# Minibinder design against Mini-ribonuclease 3

The target was Mini-ribonuclease 3 from Bacillota.

Target sequence: MDESIKDCIPEMMSQEQRLVGEDSPDVRTYSPLTLAFIGDAVFSLYIRTIVVGQGNMAPGRLHERCSELVKASAQSHMIHGIFDTLTDEEKSVYRRGRNVQAGSRAKNATMSEYRHATGLEALFGHLYLTGQGERMTELVEKCLAYHSAEPERE

Starting binder: SFREESKAFVDAVIRRGRRSRLLSREDLAFAEELDALLDADPTSPGEREFFRFEVADGVDRLRRILRAQ

All structures were generated by modelling, and the effects on binding were predicted from them rather than measured.

## The aromatic patch and its rim

The first mutant carried F50K in helix 3 of the binder, where F50 had packed against target I79, H80, F83, Y94 and H116. Compared with the starting design, it was predicted to bind far more loosely. No reliable bound arrangement emerged, probably because a charged amine was a poor replacement for a ring in this largely aromatic patch.

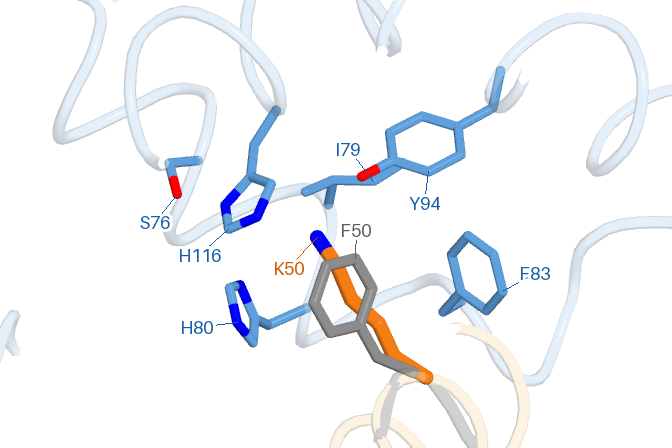
F50K is overlaid on the earlier pose near target I79, H80, F83, Y94 and H116, with the old side chain gray, the new one orange and target residues blue. Each close-up shows one of several predicted models, with close polar atoms joined by dashes; a bond that most other predictions lack is treated as absent in the text.

The next mutant paired L37F in helix 2 with G46S in helix 3. L37 had made no consistent contact, and G46 had only grazed target H80, G81, F83 and D84. The modelled interaction was favoured, and this became the working design. F37 packed on target H116, while S46 hydrogen-bonded to the backbone of the residues glycine had grazed and packed on G81 and D84. Binder E54 gained contacts with target Y94 and H116, and binder E33 gained packing on target M111 but lost its salt bridge to R115. Both substitutions plausibly filled unused space, though their contributions could not be separated.

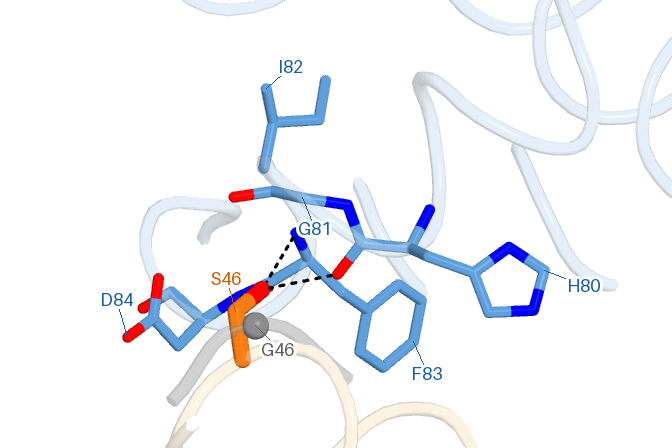
G46S is shown beside target H80, G81, I82, F83 and D84.

E47R and E54M changed helix 3 together. E47 had packed on target H80 and Y146, hydrogen-bonding to Y146 and, backbone to backbone, to H80. E54 had packed on target Y94 and R98, with hydrogen bonds to Y94 and H116 and a salt bridge to R98. The predicted outcome was a large loss, with no dependable docking. Removing either carboxylate could have been responsible.

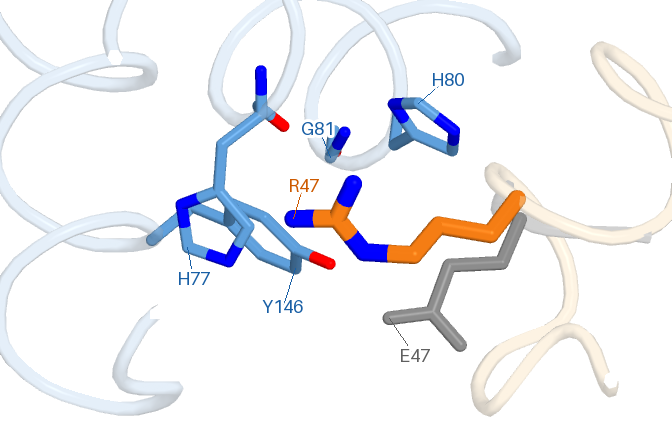
E47R is overlaid on the earlier pose near target H77, H80, G81 and Y146.

## Helix 2 and the outer edge

A36R replaced a helix 2 alanine that had no regular contact with the target. It produced tighter predicted binding and was carried forward. R36 made no lasting contact either, although binder E33 gained a hydrogen bond to target T110 and packing on S112. Any benefit was presumably indirect, perhaps through the seating of helix 2.

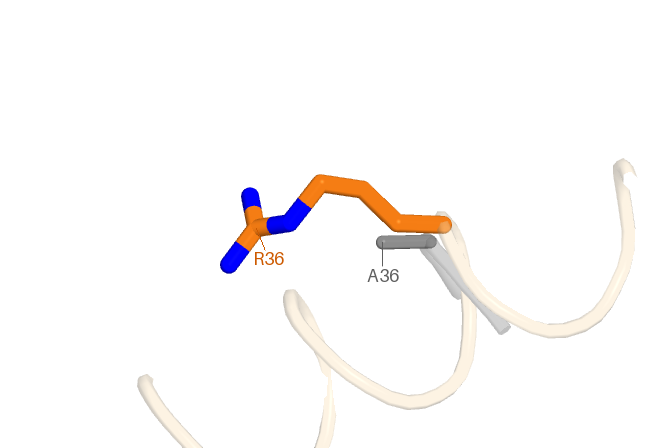
A36R is shown with no target residue near enough to draw.

F37Y was combined with the loop substitution T43S. F37 had rested on target H116, and T43 had just brushed target R153. Interaction was predicted to be disfavoured, and neither substitution was kept. Y37 still packed on H116 and added a hydrogen bond to target H80, while S43 made no persistent contact. The new bond may not have repaid the cost of taking a hydroxyl out of water, but T43S could equally have caused the loss.

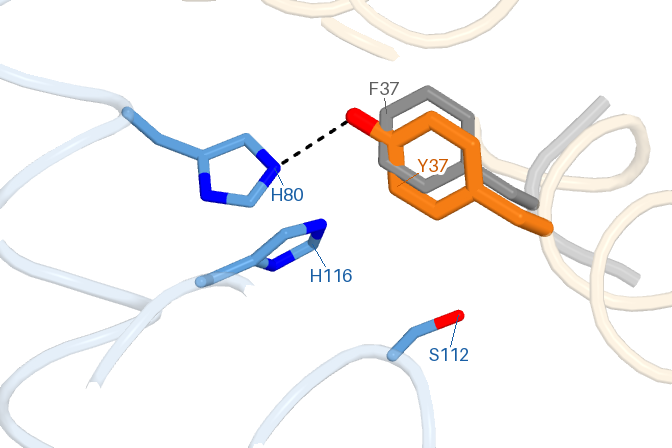
F37Y is shown with target H80, S112 and H116.

R48I and R61K both lay in helix 3. R48 had no stable target contact, and R61 sat near the like charge of target R115. The computed result was an improvement, and both entered the working design. The contacts did not explain it: I48 engaged nothing consistently, K61 remained near R115, and binder E33 lost its hydrogen bond to target T110.

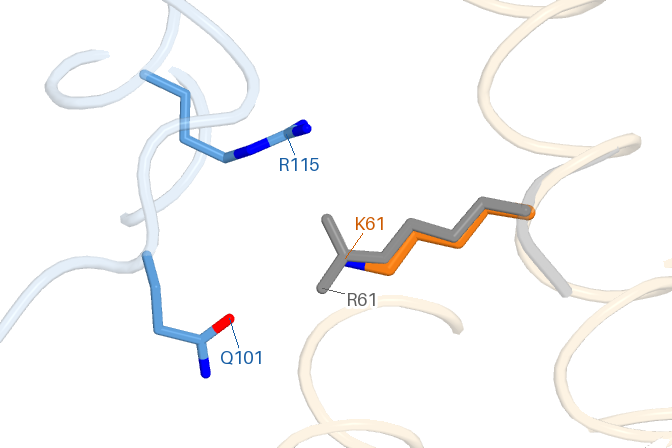
R61K is shown with target Q101 and R115.

E33D shortened a helix 2 residue that had packed on target M111 and hydrogen-bonded to S112. Predicted binding was about equivalent, so E33 stayed. D33 packed on both residues and hydrogen-bonded to the side chain and backbone of S112, suggesting that either acid could serve this edge.

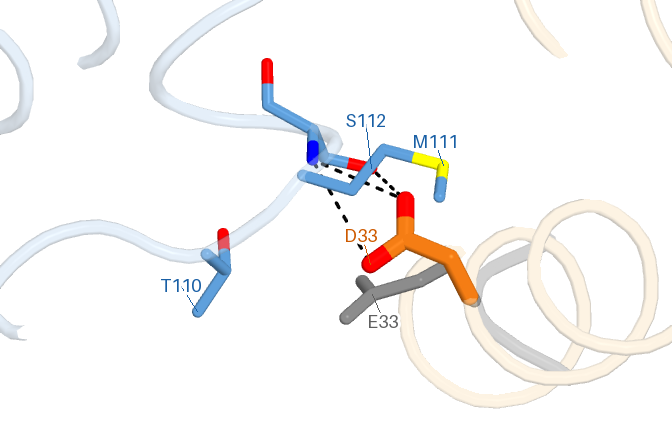
E33D is shown with target T110, M111 and S112.

## The face around target F83 and K91

F30W in helix 2 accompanied F53I in helix 3. F30 had lightly touched target M111 and R115, whereas F53 had packed against target F83, K91, Y94 and R95. The modelled interaction was strongly disfavoured. W30 packed on M111, but I53 retained only F83 and R95. The smaller, branched side chain probably failed to cover the surface the ring had spanned, although W30 may have contributed.

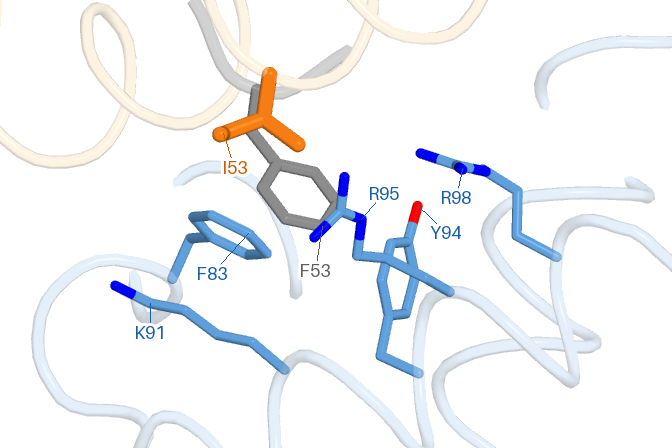
F53I is shown with target F83, K91, Y94, R95 and R98.

Another mutant joined F37H to E49M. F37 had lain against target H116, and E49, in helix 3, had packed on target F83 and D84 and formed a salt bridge with K91. The prediction was a large loss of engagement, and the binder found no convincing placement. A more polar ring at 37, the missing charge pair at 49, or both could account for it.

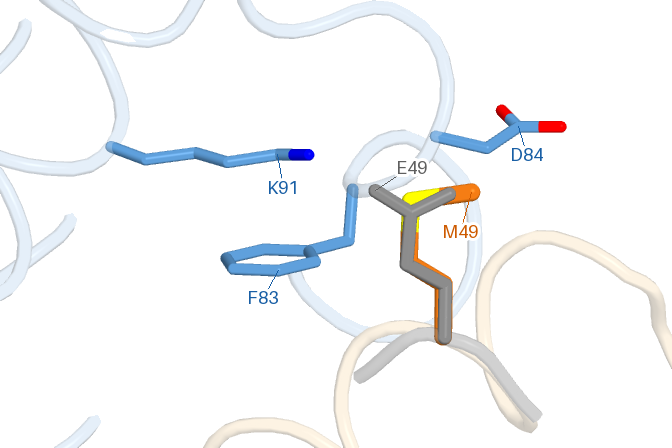
E49M is overlaid on the earlier pose near target F83, D84 and K91.

## The target backbone at H80–D84 and the arginine pair

S46D was tried with I48L. In the working design, S46 had hydrogen-bonded to the target backbone from H80 through D84 and packed on G81 and D84, while I48 had no sustained contact. The pair gave far looser predicted binding, without a trustworthy bound model. The contacts pointed toward position 46, but this mutant could not settle the cause.

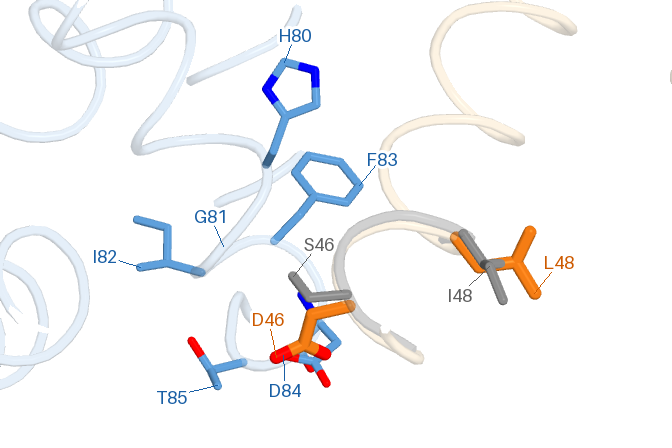
S46D and I48L are overlaid on the earlier pose near the target stretch H80 to T85.

D57N neutralised a helix 3 aspartate that had formed salt bridges with target R95 and R98 and packed on R98. Interaction was predicted to be heavily disfavoured, and the complex could not be modelled with confidence. Asparagine is nearly the same size as aspartate, so the negative charge was probably what these arginines required.

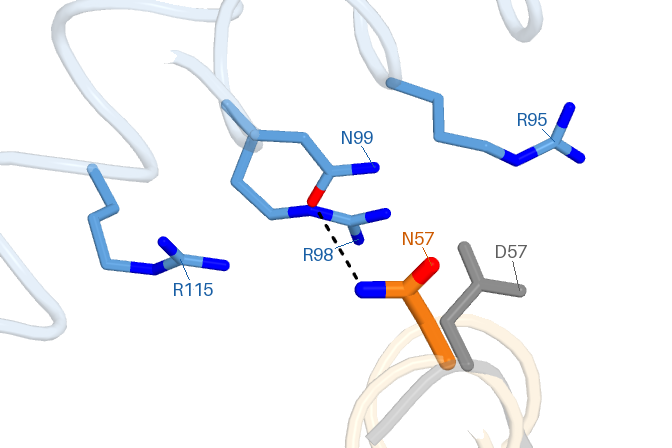
D57N is shown with target R95, R98, N99 and R115.

S46D was next paired with F30Y, changing both the serine against the target backbone and the ring that skimmed target M111 and R115. The computed outcome was a large loss, with no settled binding position. The effect of the tyrosine could not be distinguished from that of the aspartate.

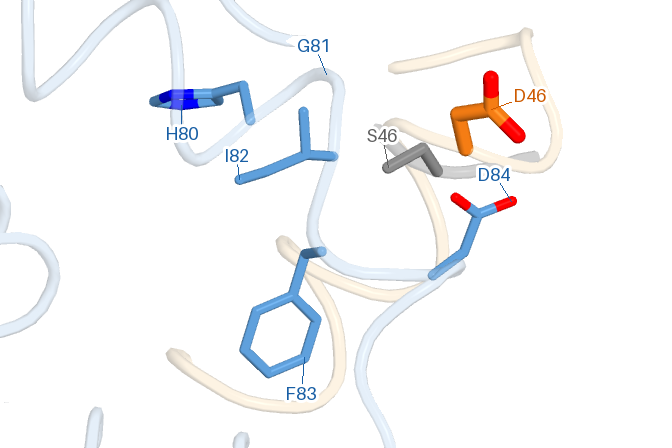
S46D is shown with target H80, G81, I82, F83 and D84.

S46D was then made alone, replacing the hydroxyl that had bonded to the target's H80–D84 backbone. It produced far looser predicted binding and no credible complex. Aspartate is larger than serine, cannot normally donate a hydrogen bond, and would put negative charge beside backbone carbonyls and target D84. This substitution was therefore enough to explain the losses in the earlier pairs, leaving I48L and F30Y unjudged.

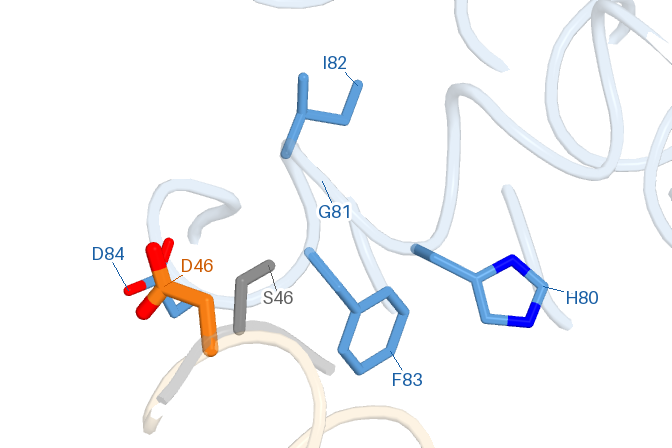
S46D alone is overlaid on the earlier pose near target H80 to D84.

F37A with S46D removed the ring on target H116 as well as the serine on the target backbone. The modelled interaction was strongly disfavoured, and the placement was again uncertain. Because S46D had done this alone, the mutant revealed little about F37.

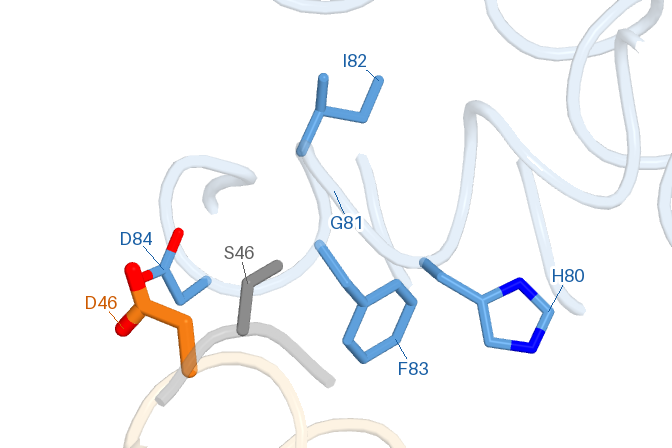
S46D from the F37A pairing is overlaid on the earlier pose near target H80 to D84.

## The start of helix 3

P45H replaced a proline that had only glancing contact with target D84. The predicted outcome was essentially no change, and P45 was retained. H45 touched D84 just as lightly, consistent with a peripheral position.

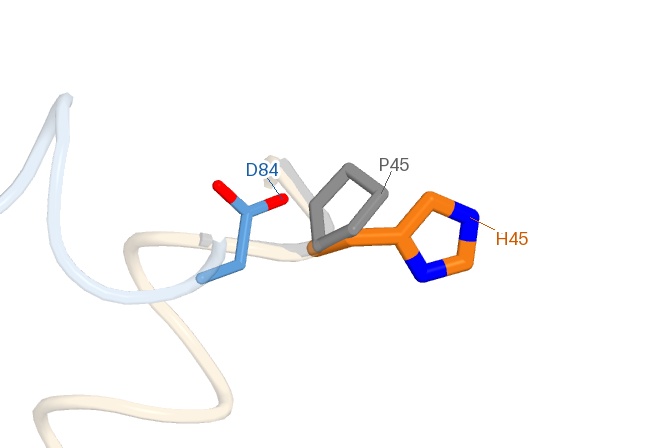
P45H is shown beside target D84.

E47V altered the glutamate that had packed on target H80 and Y146, with a backbone hydrogen bond to the former and a side-chain bond to the latter. Binding was predicted to be far looser than for the working design. V47 kept only the packing on H80, and binder K61 no longer lay near target R115. Valine probably lacked both the reach and the hydrogen-bond acceptor for Y146. Arginine, tried earlier alongside E54M, also lacked that acceptor.

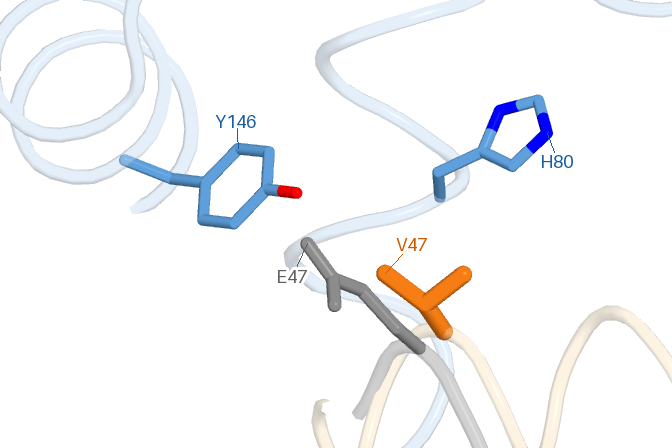
E47V is shown with target H80 and Y146.

## The resulting design

The best design carried A36R, L37F, G46S, R48I and R61K. It was predicted to bind far better than the starting design, with a confidently modelled interface.

Final binder: SFREESKAFVDAVIRRGRRSRLLSREDLAFAEELDRFLDADPTSPSEIEFFRFEVADGVDKLRRILRAQ

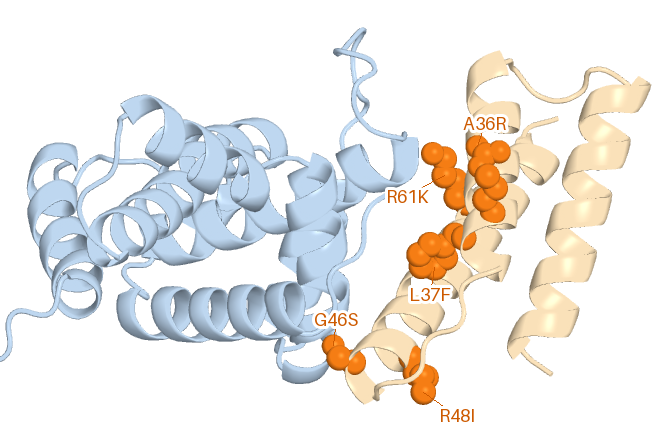
The final complex shows the target in pale blue, the binder in pale orange and the side chains changed from the start as orange spheres.

## What the target wanted

The predictions favoured an interface carried mainly by helix 3, with an aromatic centre: binder F50 against target I79, H80, F83, Y94 and H116, and F53 against target F83, K91, Y94 and R95. From helix 2, F37 added packing on target H116. Support for F37 and F53 came only from paired substitutions.

Around that centre, the models favoured a small hydrogen-bond donor at binder position 46 for the target's H80–D84 backbone, glutamate at 47 for target Y146, and aspartate at 57 for target R95 and R98. Binder E49 and E54 paired with target K91 and R98 respectively, though neither was tested alone. Position 33 accepted either acid, and position 45 tolerated histidine. The predicted gains involving 36, 48 and 61 had no clear direct explanation.

The clearest things to avoid, according to the predictions, were lysine at 50, aspartate at 46, valine at 47 and loss of the negative charge at 57.